Engineer: The target is the EthD domain-containing protein from Rhodococcus jostii.

Target sequence: MYTLMVLYGQPTNPHAFRTYYQDTHLPLARKLPGVRAIRYTVDVAAAEGAAPYGAIFEADFDSAEAMSAALTSPEGAAAQADVPNFATGEVWILHFEPTAT

Starting nanobody: DVQLVESGGGLVQAGGSLRVSCAASGRTFGILGMGWFRQAPGKEREFVAAINLLVDKTYYADSVKGRFTISRDSAKNTVYLQMNSLKPEDTAVYYCAAAHGLDEDEVGLDDEYDYWGQGTQVTVSS

Computed backbone of the complex, before any changes:
Amino acid sequence: MYTLMVLYGQPTNPHAFRTYYQDTHLPLARKLPGVRAIRYTVDVAAAEGAAPYGAIFEADFDSAEAMSAALTSPEGAAAQADVPNFATGEVWILHFEPTAT
Amino acid sequence: DVQLVESGGGLVQAGGSLRVSCAASGRTFGILGMGWFRQAPGKEREFVAAINLLVDKTYYADSVKGRFTISRDSAKNTVYLQMNSLKPEDTAVYYCAAAHGLDEDEVGLDDEYDYWGQGTQVTVSS
């Protein structure tokens, strides 16, 4: 199991972000080849103060190789190229092998 | 907007080595592809090398494979091209390019890159 995670900084217009993300961006992200599961939220809380992120996306793959193939595909390139159309804050793109307990 | 600034060009003897750098600044988050192109006088601009910044996968033109290495320093938003065993035919202006996403089958196509540097001259003397 290998996970891609995207952290979106707080958007300048949360309503516009949510509408575009759900209606336009997520359909592009769902086209990523080899994805086993997708999880996302547009409601992020912090223990104290405002959360530094306004949205979180996760996608699971069978391996780091499977994730790499997805991100270098036409579908991956299109999804990545779409991010500037809705993300006005910082965007962090992370990947890791989860440790299960 | 993203600005790309190349540096490290110069004059070098055939068989020598040179490293050029590309520093990215501005709104650089979400830039996941960077590459190098070159243009010699009287020729079309041609692909040299590219890197996918998320997974560190690299791509090279056949004419430079084994001699050139693309790498990056994520702490400095900088991509490098190490050029070894230089030949007079490597003489060109070297351009840095960047893209939000990079389809590996199209890394050599100018149209896949949204941002371009102004170039740095590399001259290889015989």

Analyst: Every structure and binding outcome here comes from prediction, not measurement.

Engineer: What does Arg27Lys + Gly101Thr do to the binder?

Analyst: Computed binding goes down sharply, with no reliable pose. In CDR1, Arg27 hydrogen-bonds to the backbone of target Ala87, while Gly101 in CDR3 brushes target Ala77, Gln80 and Ala81. Lysine may miss that bond, or threonine may crowd the helix.

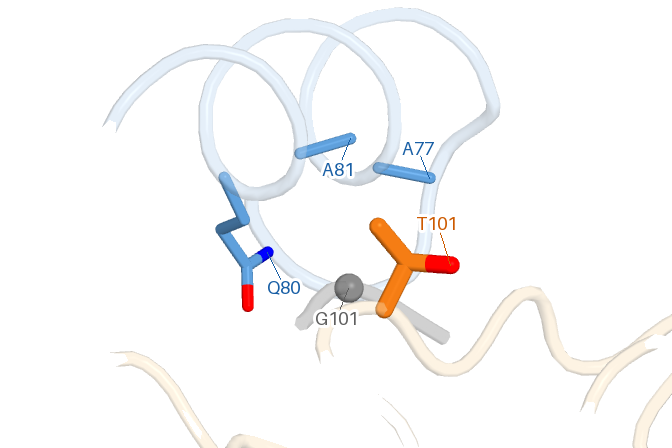
Gly101Thr, old residue gray and new orange, with target Ala77, Gln80 and Ala81 in blue. The close-ups each come from a single predicted structure, whose polar contacts are dashed; the text goes by what most predictions agree on, which may be fewer bonds.

Engineer: And Leu32Gln + Gly101Asn?

Analyst: It ranks far lower than the start and cannot be placed confidently. Leu32 in CDR1 rests against target Gln80 and Ile93. Glutamine makes that spot polar while asparagine adds bulk at 101, and their effects cannot be separated.

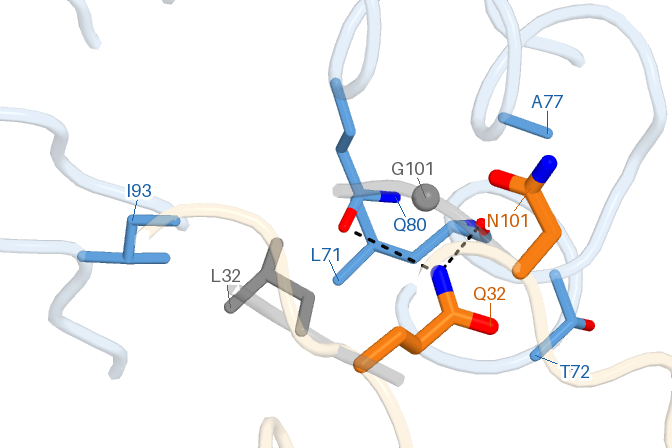
Leu32Gln + Gly101Asn with target Ala77, Gln80 and Ile93.

Engineer: What about Gly30Ile + His100Tyr?

Analyst: The modelled interface improves, and this becomes the parent sequence. Gly30 in CDR1 has no steady contact, but isoleucine reaches target Pro84. In CDR3, Tyr100 keeps histidine's contact with Pro84 and adds target Gln80 and Ala81. Both plausibly help by covering more of the helix.

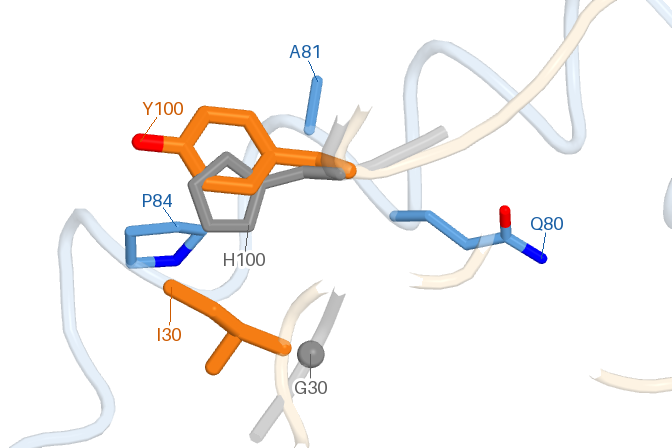
Gly30Ile + His100Tyr with target Gln80, Ala81 and Pro84.

Engineer: How does Tyr100Gly + Gly101Asp + Glu104Gly compare?

Analyst: It comes out far behind in the prediction, without a settled pose. These CDR3 substitutions remove the ring, put a charge beside the helix and may loosen the backbone at 104, which hydrogen-bonds to that of target Thr72.

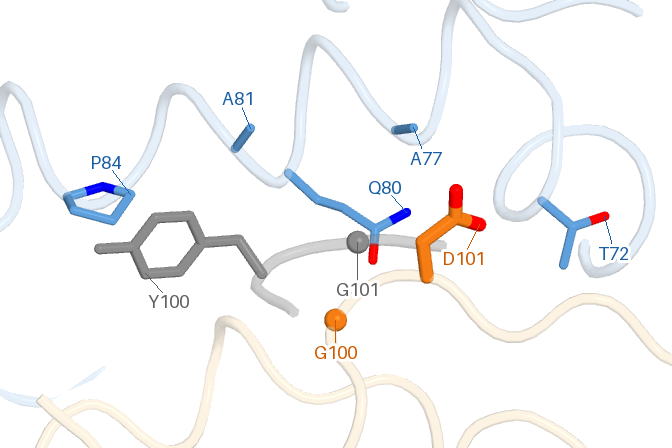
Tyr100Gly + Gly101Asp with target Ala77, Gln80, Ala81 and Pro84.

Engineer: Next is Arg27Ile + Phe29Tyr + Gly101Tyr.

Analyst: Predicted affinity is much lower, and placement is uncertain. Isoleucine cannot reproduce arginine's hydrogen bonds to target Ala87 and Gly89, and tyrosine may be too large at 101. Phe29, lying along target Gly89, Glu90 and Val91, gains only a hydroxyl.

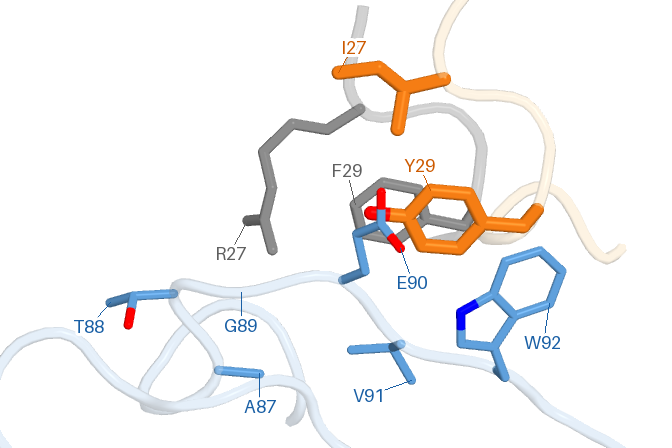
Arg27Ile + Phe29Tyr with target Ala87 through Trp92.

Engineer: What happens with Asp103Glu + Glu104Ser?

Analyst: It ranks lower. In CDR3, Glu103 keeps target Pro74 but loses Ser73. Ser104 retains the backbone bond to target Thr72 without packing against it, and binder Leu54 stops packing against target His95. The thinner contact may explain the drop.

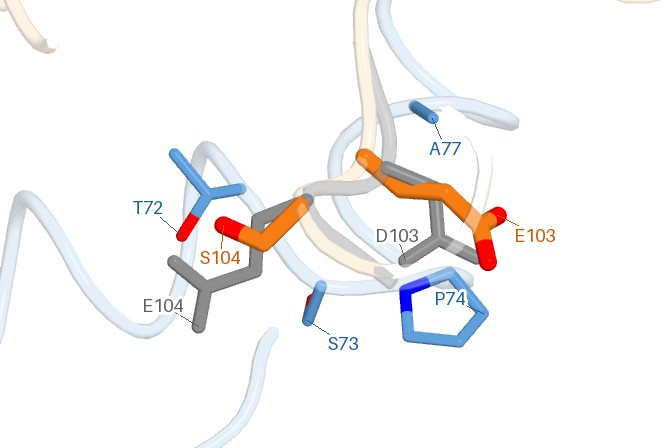
Asp103Glu + Glu104Ser with target Thr72, Ser73 and Pro74.

Engineer: And Phe29Tyr + Leu32Asn + Asp103Glu?

Analyst: Computed binding goes up greatly, so all three enter the parent sequence. Tyr29 trades target Gly89 for Trp92 while keeping Glu90 and Val91, perhaps fitting the strand better. Asn32 only grazes target Gln80 and Ile93, and Glu103 keeps target Pro74. Elsewhere, the bond to target Gly89 and packing against His95 and Thr72 disappear, so the contacts hardly explain a gain this large. No substitution earns the credit alone.

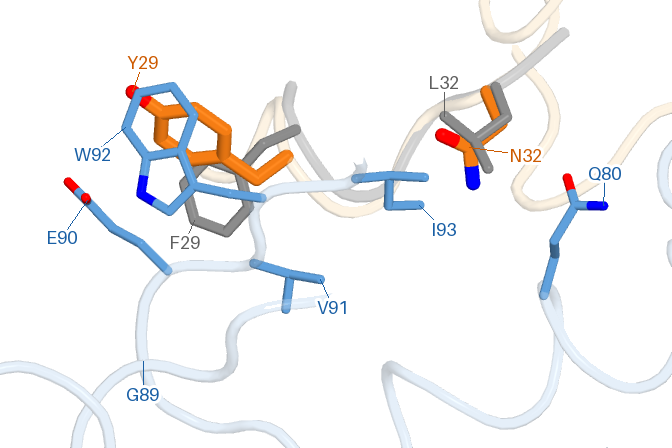
Phe29Tyr + Leu32Asn with target Gln80 and Gly89 through Ile93.

Engineer: In CDR2, what about Leu54Phe + Val55Gly + Tyr59Trp?

Analyst: The modelled interface deteriorates badly, leaving no dependable pose. Leu54 nestles against target Leu71 and Ile93, its backbone bonded to His95. Val55 meets target Ser68, and Tyr59 skims target Thr72. Larger rings may not fit, and glycine gives up valine's packing.

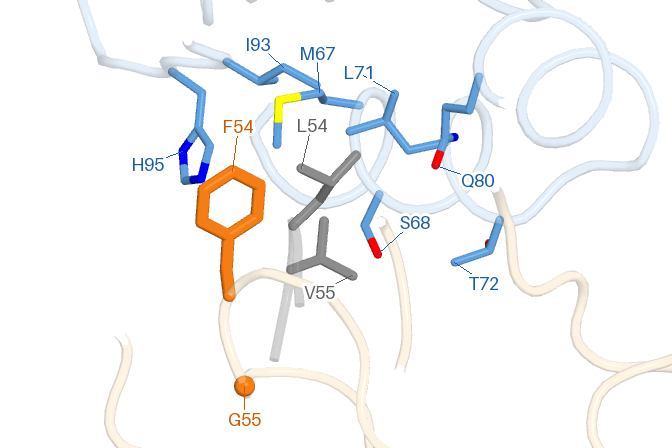
Leu54Phe + Val55Gly overlaid on the parent pose, with target Ser68, Leu71, Ile93 and His95.

Engineer: How does Tyr100Asn + Glu104Tyr fare?

Analyst: It ranks much lower, with no clear placement. Asparagine probably cannot cover target Ala81 and Pro84 as the ring does, and tyrosine at 104 might disturb the backbone bond to target Thr72.

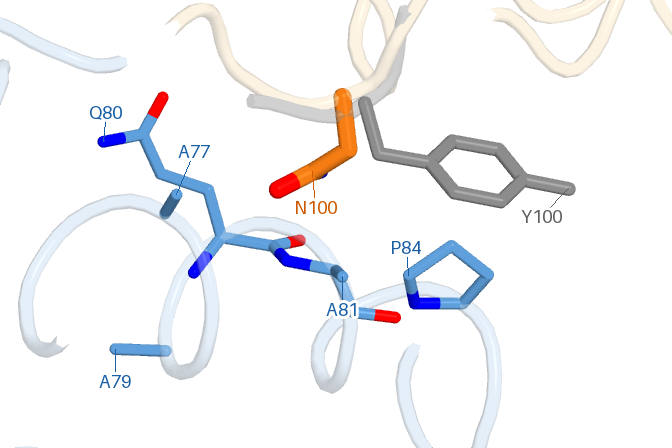
Tyr100Asn overlaid on the parent pose, with target Gln80, Ala81 and Pro84.

Engineer: The next step is Tyr29Trp + Gly101Arg.

Analyst: Predicted affinity is far lower. Trp29 packs against target Gly89 and bonds to its backbone, but loses Trp92. Arg101 presses on target Ala77 and Gln80, which glycine only brushes. The new contacts may not make up for lost strand packing or crowding.

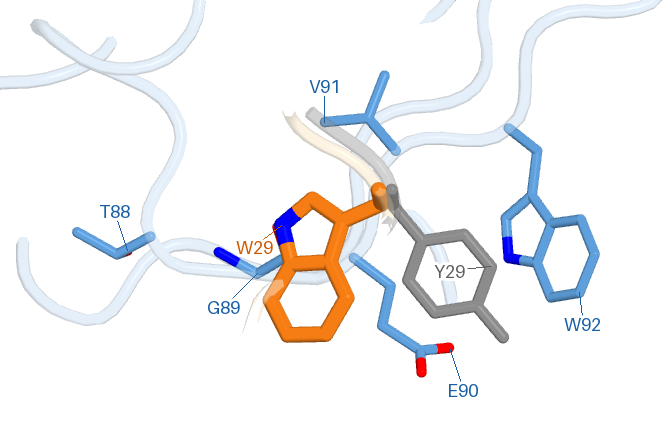
Tyr29Trp with target Thr88 through Trp92.

Engineer: And Asn52Thr + Gly101Glu + Glu104Lys?

Analyst: Computed binding goes down steeply, and no trustworthy pose emerges. Asn52 in CDR2 lightly touches target Leu71 and Thr72. Branching there, a charged side chain at 101 or charge reversal at 104 could each contribute.

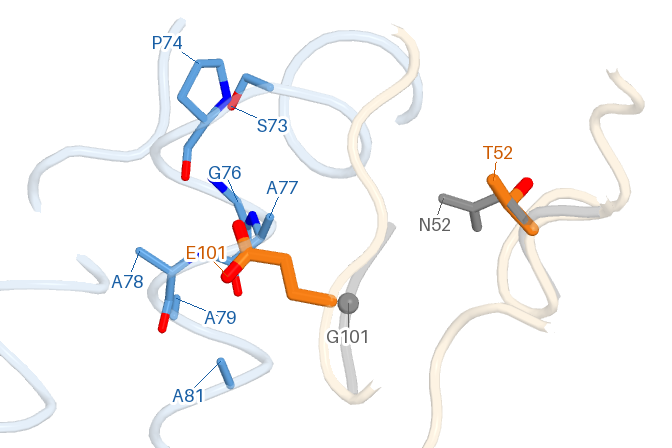
Asn52Thr + Gly101Glu overlaid on the parent pose, with target Pro74, Ala77 and Ala81.

Engineer: What about Tyr29Phe + Asn32Asp + Tyr100Arg?

Analyst: This comes out behind in the prediction. Phe29 returns to target Gly89 and leaves Trp92, Asp32 settles against target Gln80, and Arg100 merely skims the helix. That suggests the tyrosines matter, though neither is tested alone.

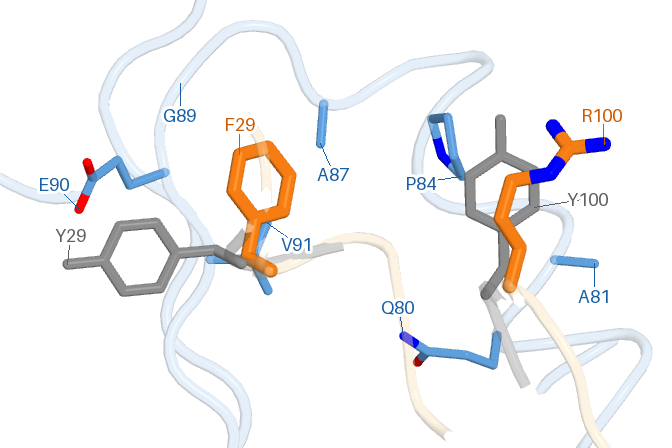
Tyr29Phe + Tyr100Arg with target Ala81, Pro84 and Gly89 through Val91.

Engineer: What does Arg27Ser + Leu54Glu do?

Analyst: It ranks far lower and finds no convincing pose. Serine is probably too short to reach target Ala87, and glutamate brings a charge to the nonpolar patch of target Leu71 and Ile93.

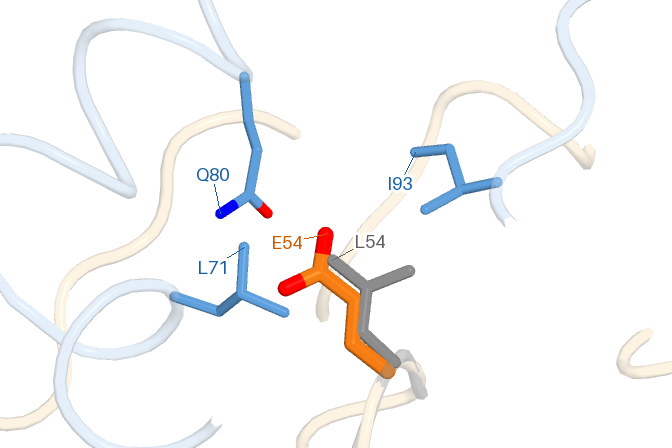
Leu54Glu overlaid on the parent pose, with target Leu71, Gln80 and Ile93.

Engineer: And Tyr29Trp + Leu54Phe?

Analyst: The modelled interface deteriorates sharply. Trp29 again swaps target Trp92 for Gly89. Phe54 keeps target Ile93 and the His95 bond but exchanges Leu71 for Gln80. Binder Asn32 gains packing and a hydrogen bond with Gln80, while Tyr100 leaves target Pro84. The larger rings may shift how the binder sits.

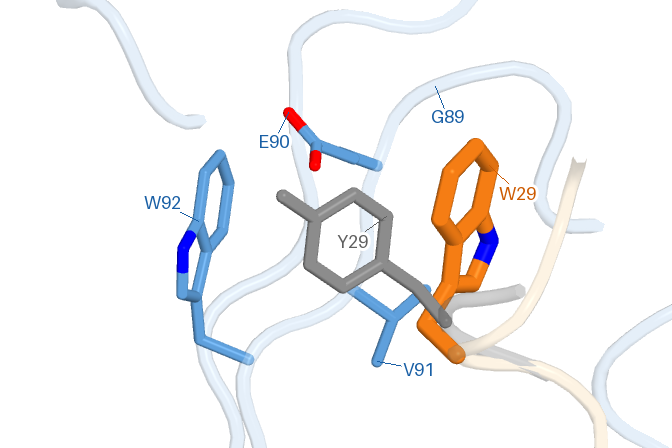
Tyr29Trp with target Gly89 through Trp92.

Engineer: How about Tyr59Glu + Leu102Phe + Glu104Asp?

Analyst: Predicted affinity is lower. Glu59 loses a light touch on target Thr72, as Phe102 in CDR3 does on target Gln80. Yet Asp104 adds packing and a hydrogen bond to Thr72, and binder Asn32 bonds to Gln80. The contacts do not readily explain this drop.

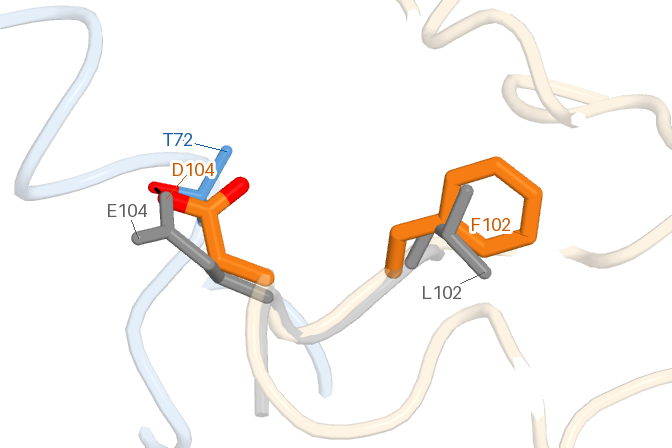
Leu102Phe + Glu104Asp with target Thr72.

Engineer: Next is Arg27Gly + Tyr100Pro.

Analyst: Computed binding goes down. Gly27 loses the bond to target Ala87, although Pro100 still covers target Ala81 and Pro84. Tyr29 slips off target Val91, while Asn32 bonds to target Gln80. A looser hold by positions 27 and 29 is a plausible cause.

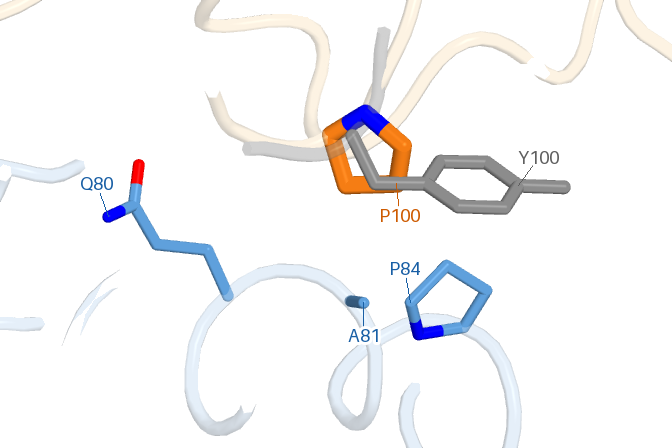
Tyr100Pro with target Gln80, Ala81 and Pro84.

Engineer: What happens with Tyr100Val + Gly101Ala?

Analyst: It ranks lower. Val100 keeps target Pro84 but loses Ala81, and Ala101 leans on target Ala77 and Gln80. Binder Arg27 gains packing against Pro84 and Asn32 a bond to Gln80, but these apparently do not offset losing the ring or filling the space at 101.

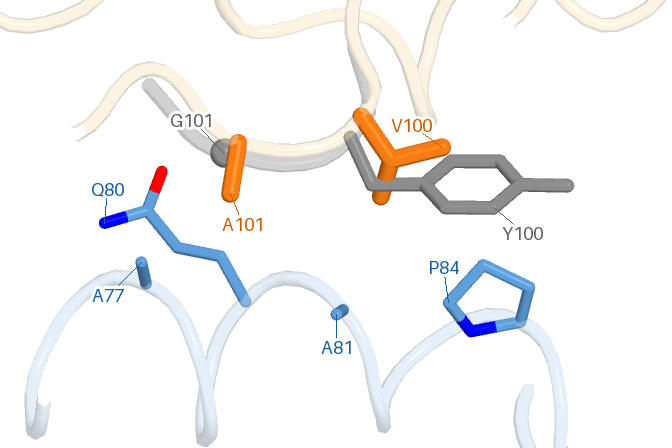
Tyr100Val + Gly101Ala with target Ala77, Gln80, Ala81 and Pro84.

Engineer: And Arg27Glu + Tyr29Thr + Tyr100Leu?

Analyst: That comes out far behind in the prediction, with no reliable placement. Glutamate cannot donate arginine's bond to target Ala87, and removing both rings probably weakens packing on the target's strand and helix.

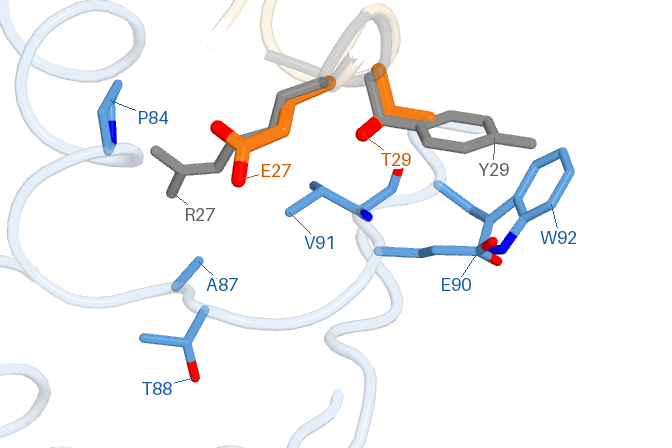
Arg27Glu + Tyr29Thr overlaid on the parent pose, with target Ala87, Glu90, Val91 and Trp92.

Engineer: Which design is best overall?

Analyst: Gly30Ile + His100Tyr combined with Phe29Tyr + Leu32Asn + Asp103Glu. It ranks far higher than the start, with a confidently predicted interface.

Its sequence: DVQLVESGGGLVQAGGSLRVSCAASGRTYIINGMGWFRQAPGKEREFVAAINLLVDKTYYADSVKGRFTISRDSAKNTVYLQMNSLKPEDTAVYYCAAAYGLEEDEVGLDDEYDYWGQGTQVTVSS

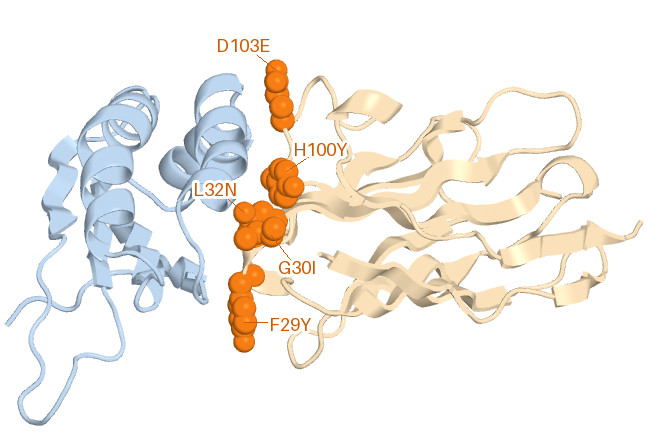
The final complex, target pale blue and binder pale orange, with side chains that differ from the start as orange spheres.

Engineer: What does this target want from a binder?

Analyst: The predictions favor tyrosine at 29 along target Glu90 to Trp92, Ile30 and Tyr100 around target Pro84, and arginine at 27 donating a bond to target Ala87. They favor leucine at 54 against target Leu71 and Ile93, with backbone bonds from 54 to target His95 and from 104 to target Thr72. Val55 and Glu103 add packing, while position 32 can be small and polar.

Substitutions always come in groups here, so individual preferences are inferences. The predictions argue against replacing Gly101, enlarging 29 to tryptophan, putting a ring or charge at 54, or giving up Arg27 or Tyr100. Extra contacts alone are a poor guide, since several designs gain hydrogen bonds and still rank lower.